# Fitting a minibinder to a putative thioesterase

The starting design is a 92-residue minibinder that rests two helices and a loop against its target, a putative thioesterase domain-containing protein. All structures and binding effects described here are computed, not measured in a laboratory.

Target sequence: MTQLALFQKRINDEIPLSRALGIRLLSWDGHALLLDAPLEPNRNHQGTGFGGSVYSVAVTAAWGVTELALADLGLKGSVVVQTGTIDYMDPVDSDFYVICRLPGDEVPDRFRKSLARHGKGRLDLTAEVFCGEPTTEPRGEPVAVFQGRFVVQDARS

Starting binder sequence: GEKERKDVIYMVQVFAEDLANKMKALAKAQKYGYRGKESTEERIERLQKAIPETIEQFLKSALIEVEEYGSPFSLSEQIAMFIAFTKEALAS

This is the structural model for those sequences.
Amino acid sequence: MTQLALFQKRINDEIPLSRALGIRLLSWDGHALLLDAPLEPNRNHQGTGFGGSVYSVAVTAAWGVTELALADLGLKGSVVVQTGTIDYMDPVDSDFYVICRLPGDEVPDRFRKSLARHGKGRLDLTAEVFCGEPTTEPRGEPVAVFQGRFVVQDARS
Amino acid sequence: GEKERKDVIYMVQVFAEDLANKMKALAKAQKYGYRGKESTEERIERLQKAIPETIEQFLKSALIEVEEYGSPFSLSEQIAMFIAFTKEALAS
Repeated sequence: MTQLALFQKRINDEIPLSRALGIRLLSWDGHALLLDAPLEPNRNHQGTGFGGSVYSVAVTAAWGVTELALADLGLKGSVVVQTGTIDYMDPVDSDFYVICRLPGDEVPDRFRKSLARHGKGRLDLTAEVFCGEPTTEPRGEPVAVFQGRFVVQDARS
Repeated sequence: GEKERKDVIYMVQVFAEDLANKMKALAKAQKYGYRGKESTEERIERLQKAIPETIEQFLKSALIEVEEYGSPFSLSEQIAMFIAFTKEALAS
């Protein structure tokens, strides 16, 4: 079972709402996470994506990047979103997907150093939401943008 | 260098935000109570213990930076930054 398949199972088991949201982890290449969700269970009364669902899927993507980055460093600890905001730019009118990337396509050096030396770190991440067929190279602008700060504490500290 | 300075500033900010969040959480629990898996009293007690522990953890980390990694900031400078950043985080 791949790292991503194990993480999918963990999310479904530990965050029951992820099943209702229909979150599917699609790829992780060490710096970028791609996941999607269906429109149907996440519809509002007007037939577009419910804002709360879109936020929940987006924050899960950013949280997931932080968790996967921590695991890639061989560390165990807690990851908590400290603050998160979302800008809704266009209606979500289809099945949708989220791309979330580590800044600079790698774990930031000061984050890695602070975790290693002090058992604490923070990571600011942006997750972009798009409509349509999932891809790591979308054409056009996101329909929503989540920005969040994640606080990480190593279990040994 | 400038990179080493930014790394230490980042570390101090992380600890200052952590302290400020605990202080805000304590003040909220004392004023409004708490509706979670802990009782209000359990949460207040835990936060009252956690605040000095966070300060101790910061001091240990500042000493590591000075003694083991040749920090561009003295211990007193790191403490001054910690106080300033904690005040700033409490005001936000």

Binder helix 1 lies across a target helix and the neighboring strands, a surface rich in positive charge. Its D7 forms salt bridges with target R110 and K113, its E17 with R122 and R149, and its D18 with K120. Between these acids, binder Y10, M11, V14 and F15 pack against the target. From helix 2, binder S61, I64 and E65 gather around target H118, while Y69 in the loop rests on target R117.

Each round introduces one or more mutations into the current lead, the best design so far, and compares the result with it.

## Helix 2 and its neighbors in helix 1

Round 1 applies K6M+Q13M+E65V to the starting design, and computed binding goes down sharply. The variant has no reliable pose, so only the old contacts offer clues. Binder K6 grazes target R110, Q13 hydrogen-bonds to R122, and E65 forms a salt bridge with R117 and a hydrogen bond with H118. Nonpolar replacements cannot supply those polar interactions, although the loss cannot be assigned to any one mutation.

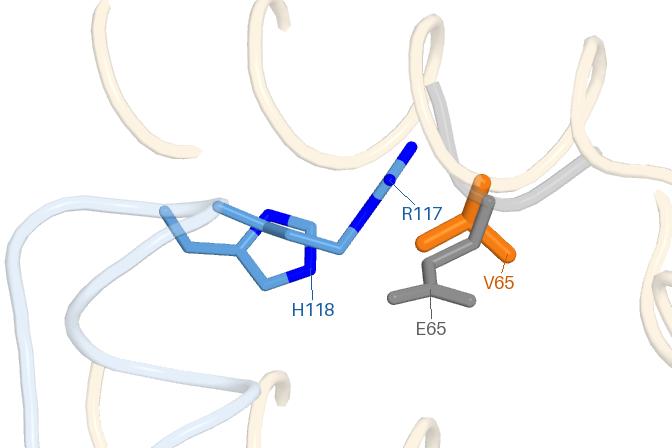
E65V is shown with target R117 and H118, with the old side chain gray, the new one orange and target residues blue, as in all the close-ups. Dashes in these pictures mark polar contacts in a single prediction; the text goes by what most predictions agree on, which may be fewer bonds.

Round 2 tries I64Y, which gives a poorer predicted binder. Isoleucine in helix 2 packs against target H118, whereas tyrosine only brushes it. Elsewhere, binder E17 gains packing on target R149 and binder V14 loses its packing on R122. The bulky ring may fit this spot less well than an aliphatic side chain.

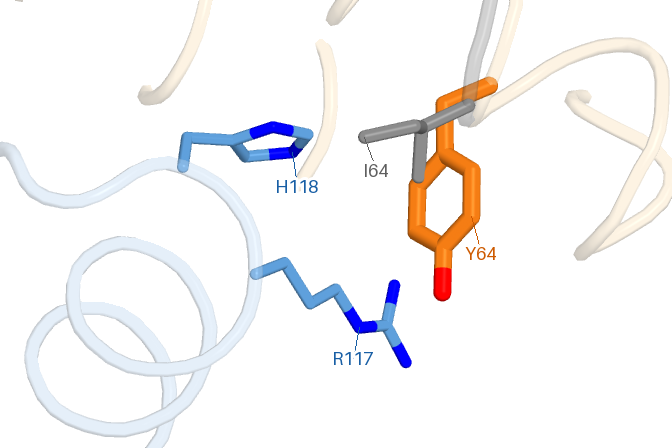
I64Y is shown with target R117 and H118.

Round 3 combines R5K+K31R+I64L. Predicted binding is improved, and the variant becomes the current lead. Binder positions 5 and 31, both in helix 1, make no lasting target contact before or after. Leucine at 64 only skims target R117 and H118, and binder V14 again loses its packing on R122. These contacts do not explain the gain, and no single mutation can take the credit. They do suggest that close packing by position 64 is dispensable.

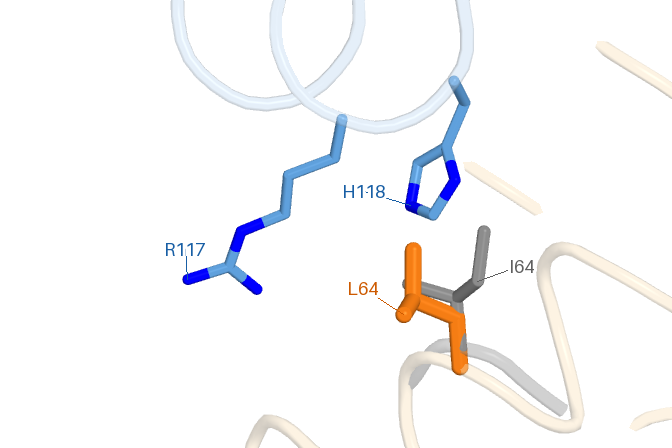
I64L is shown with target R117 and H118.

## Contacts with the target's strands and helix

Round 4 introduces K3Q+K6G+E17A, which is predicted to destabilize the complex greatly. Binder positions 3 and 6 make only glancing contacts with either set of side chains. The clearest change is at 17, where glutamate pairs with target R122 and R149 but alanine merely grazes Q82. Losing those salt bridges is a plausible cause, though glycine at 6 could also weaken helix 1.

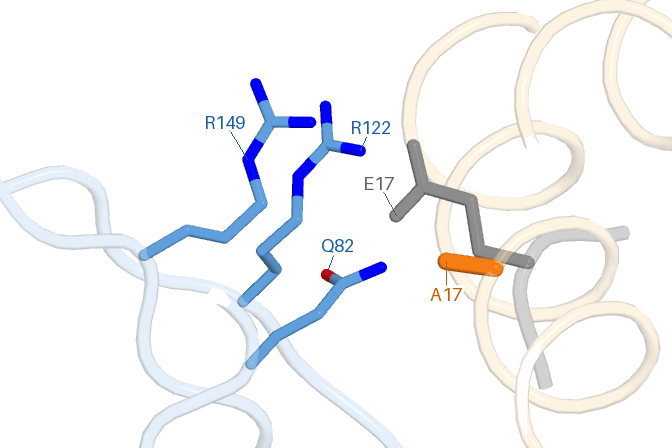
E17A is shown with target Q82, R122 and R149.

In round 5, D18E+L64I+E65M makes a much poorer predicted binder, with no dependable pose. Glutamate at binder position 18 keeps the charge that pairs with target K120 but lengthens the side chain, and position 64 returns to its original isoleucine. Methionine at 65 removes the carboxylate that engages target R117 and H118. That is the largest chemical change, but its effect is not isolated.

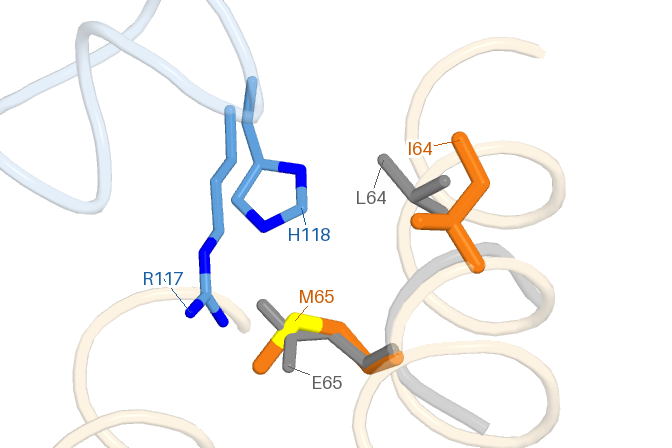
E65M and L64I are shown with target R117 and H118, with the variant laid onto the earlier design's pose.

With Y10Q+Q13H+Y69T in round 6, computed binding again falls steeply and the binder's placement becomes uncertain. In the current lead, Y10 packs against target R110, F111, S114 and R122 and hydrogen-bonds to the R122 backbone. Binder Q13 bonds to the same arginine, and Y69 lies on target R117. Removing both aromatic rings probably costs considerable packing, although the histidine may contribute to the loss too.

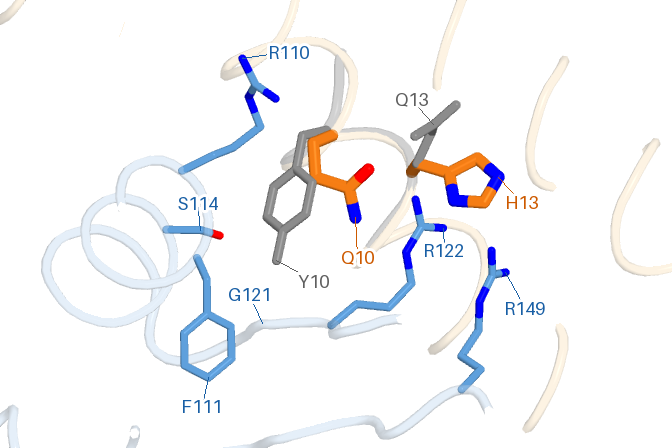
Y10Q and Q13H are shown with target R110, F111, S114, G121, R122 and R149, with the variant laid onto the earlier design's pose.

Round 7 makes E65G alone. Predicted binding is greatly reduced, and no trustworthy pose emerges. Glycine gives up the salt bridge to target R117 along with the hydrogen bond and packing on H118. It also favors helices poorly, but the variants carrying valine or methionine here fare badly as well, which points toward the missing glutamate as a shared cause.

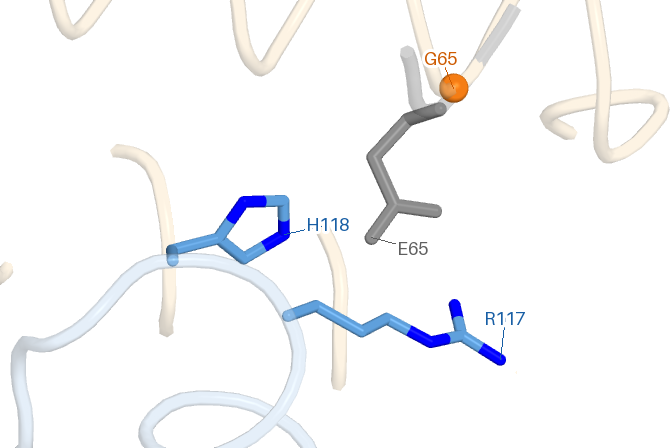
E65G is shown with target R117 and H118, with the variant laid onto the earlier design's pose.

Round 8 tests V14Y, and computed binding goes down. Valine in helix 1 packs on target K120 and G121; tyrosine keeps these contacts and reaches V151 too. However, binder Y10 loses its packing on target F111, F15 loses H118, and D18 loses its salt bridge to K120. The larger ring seems to gain its extra contact by unsettling its neighbors.

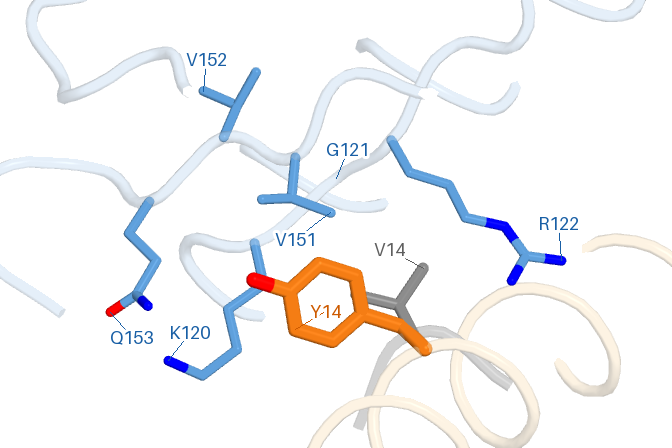
V14Y is shown with target K120, G121, R122, V151, V152 and Q153.

The mutation in round 9 is D18L, which is predicted to destabilize the complex severely. The aspartate in helix 1 forms a salt bridge with target K120, and the leucine variant has no reliable pose. Leucine is similarly branched but uncharged, so the result suggests that this lysine needs an acidic partner more than a hydrophobic one.

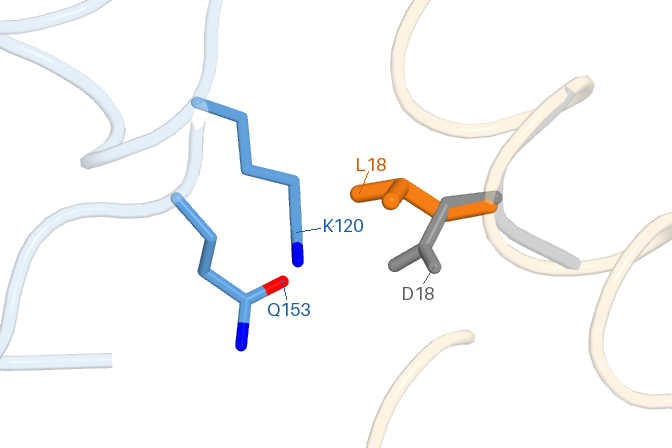
D18L is shown with target K120 and Q153, with the variant laid onto the earlier design's pose.

## Helix 2 away from the target

Round 10 brings in Q48K. The variant is a better predicted binder and becomes the current lead. Neither glutamine nor lysine at this helix 2 position keeps up any contact with the target, so the interface offers no explanation. An effect on the binder's own fold is possible but remains a guess.

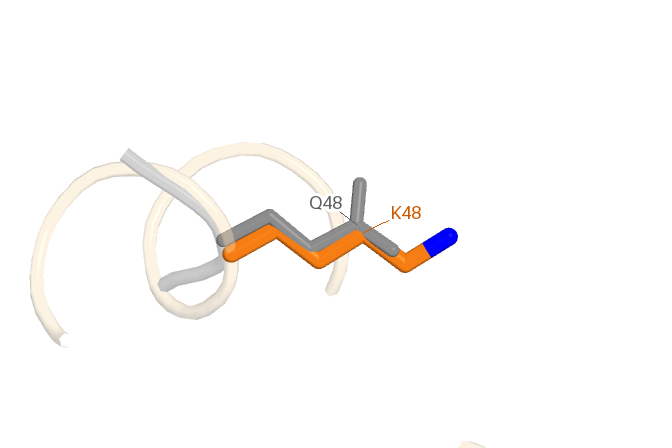
Q48K is shown with no target residue close enough to be drawn.

## Along the target helix and out to R122

In round 11, D7P sends computed binding far down, leaving no credible pose. Binder D7 sits early in helix 1, where it pairs with both target R110 and K113. Proline removes the charge and also lacks the backbone amide hydrogen that a helix normally uses for bonding. Either change could matter.

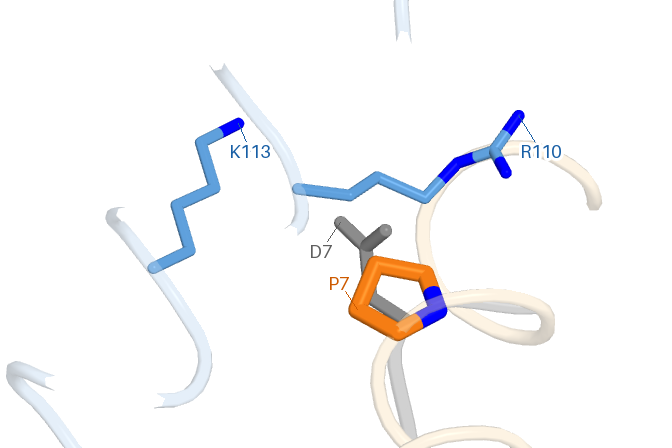
D7P is shown with target R110 and K113.

Round 12 tries Y69W in the binder's loop, and predicted binding is greatly reduced. Tryptophan packs on target R117, just as tyrosine does. Farther away, binder N21 gains a hydrogen bond to target Q82, while binder E17 loses its packing on R122. The larger ring may shift the binder, but these modest changes hardly account for so large a loss.

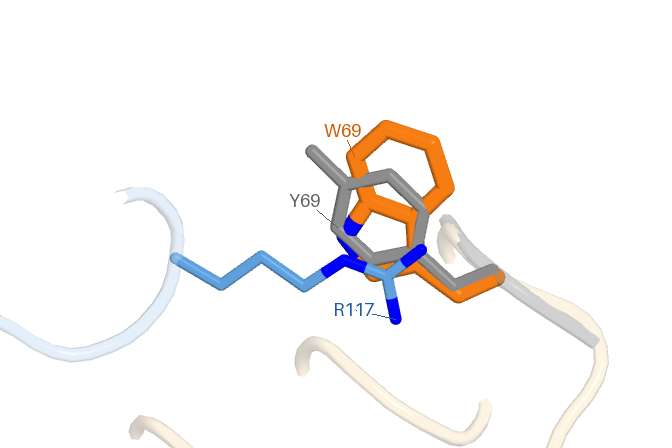
Y69W is shown with target R117.

Round 13 combines K6F+E17D+E65R, producing a far poorer predicted binder whose pose is unresolved. In the current lead, K6 forms a salt bridge with target E106, which phenylalanine cannot do. Aspartate at 17 keeps its charge but has less reach toward target R122 and R149. Arginine at 65 would put a positive charge beside target R117. Each is a plausible liability, and their effects cannot be separated.

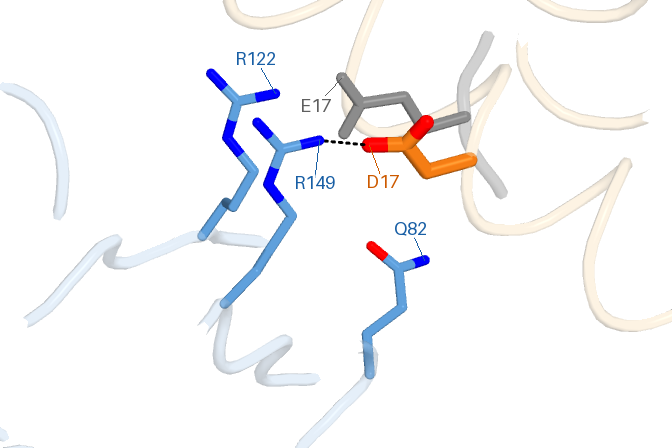
E17D is shown with target Q82, R122 and R149.

Round 14 makes D7S, which is predicted to destabilize the complex greatly and yields no dependable pose. Serine is much less disruptive to a helix than proline, yet it too cannot form salt bridges with target R110 and K113. Taken together, the two substitutions suggest that negative charge is what matters at binder position 7.

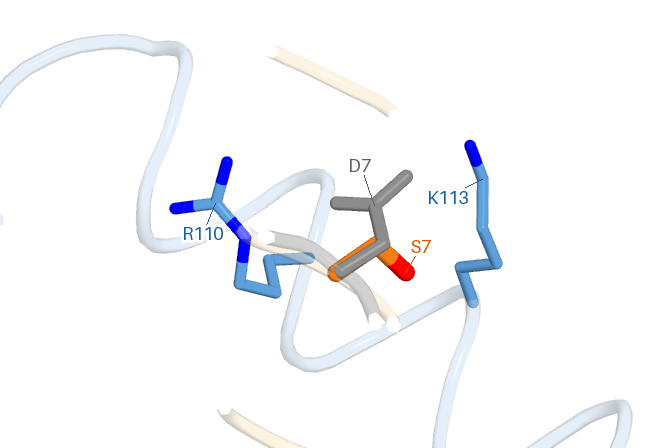
D7S is shown with target R110 and K113, with the variant laid onto the earlier design's pose.

With K6E+E17W+Y69N in round 15, computed binding goes down by a wide margin. Reversing the charge at binder position 6 creates a salt bridge with target R110 but replaces the one to E106 with a close approach of like charges. Tryptophan at 17 packs on target Q82 and R149, giving up the glutamate's salt bridges to R122 and R149. Asparagine at 69 still lies against R117. The lost pairings probably outweigh the new contacts.

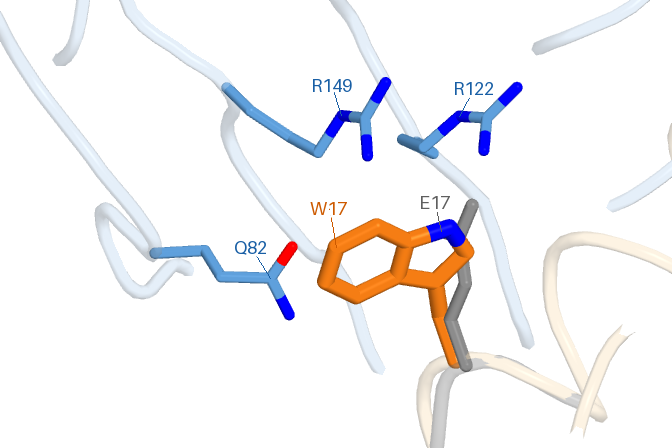
E17W is shown with target Q82, R122 and R149.

Round 16 tests Y69N by itself, and predicted binding is reduced. Asparagine keeps the packing on target R117, but its small amide probably covers the arginine less well than a tyrosine ring. The loss is milder than in round 15, implying that one or both of the other mutations there add to the damage.

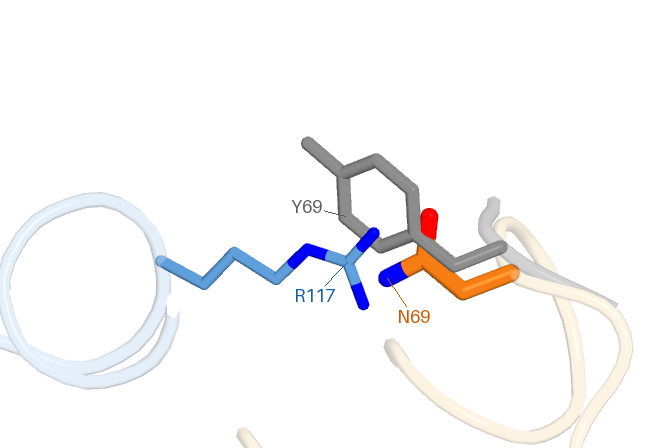
Y69N is shown with target R117.

Round 17 introduces Q13E, which is predicted to stabilize the complex and becomes the current lead. Glutamine in helix 1 hydrogen-bonds to target R122, and glutamate turns that contact into a salt bridge. The side chains are nearly identical in size and shape, so the gain most likely comes from adding negative charge beside the arginine without disturbing the fit.

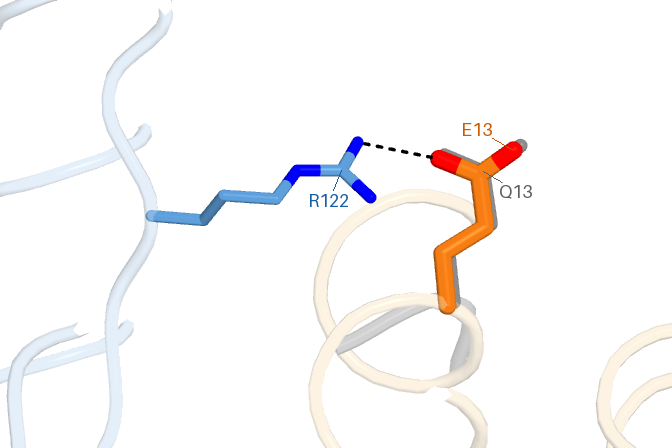
Q13E is shown with target R122.

## The resulting complex

The best design overall carries R5K+Q13E+K31R+Q48K+I64L. It is a far better predicted binder than the starting design, and its interface is modelled with confidence.

Final binder sequence: GEKEKKDVIYMVEVFAEDLANKMKALAKAQRYGYRGKESTEERIERLKKAIPETIEQFLKSALLEVEEYGSPFSLSEQIAMFIAFTKEALAS

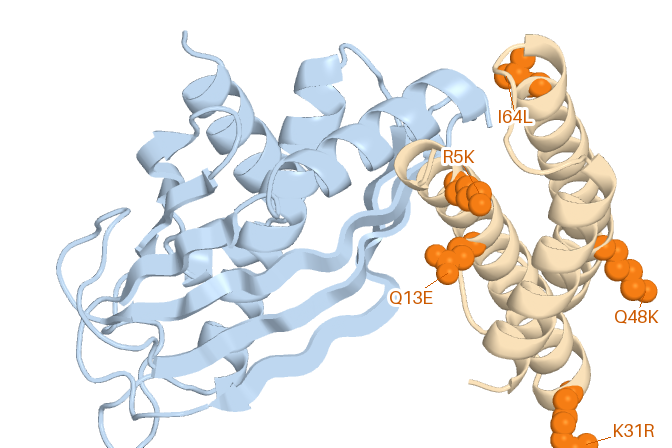
The whole final complex is shown with the target pale blue, the binder pale orange and the side chains that differ from the start as orange spheres.

## What this target wants from a binder

The predictions favor acidic side chains facing the target's basic ones: binder D7 against R110 and K113, E13 against R122, D18 against K120, and E65 against R117 and H118. Single mutations support each of these. Binder E17, paired with target R122 and R149, also looks important, and K6 complements target E106, although both are changed only in combinations.

Among the packing positions, the predictions favor a compact valine at 14 over target K120 and G121, and tyrosine at 69 against R117, where both a larger and a smaller side chain fare worse. Position 64 accommodates an aliphatic residue. Binder Y10 packs broadly between the target's helix and strand, while M11, F15 and S61 surround target H118; these persist in the best model, but their individual contributions are untested.

The changes to avoid, by these predictions, are removing the acids that pair with the target and putting bulky rings at 14 or 64. Extra contact area is no guarantee of better computed binding. The preferred interface keeps its close fit and meets the target's positive charges with well-placed carboxylates.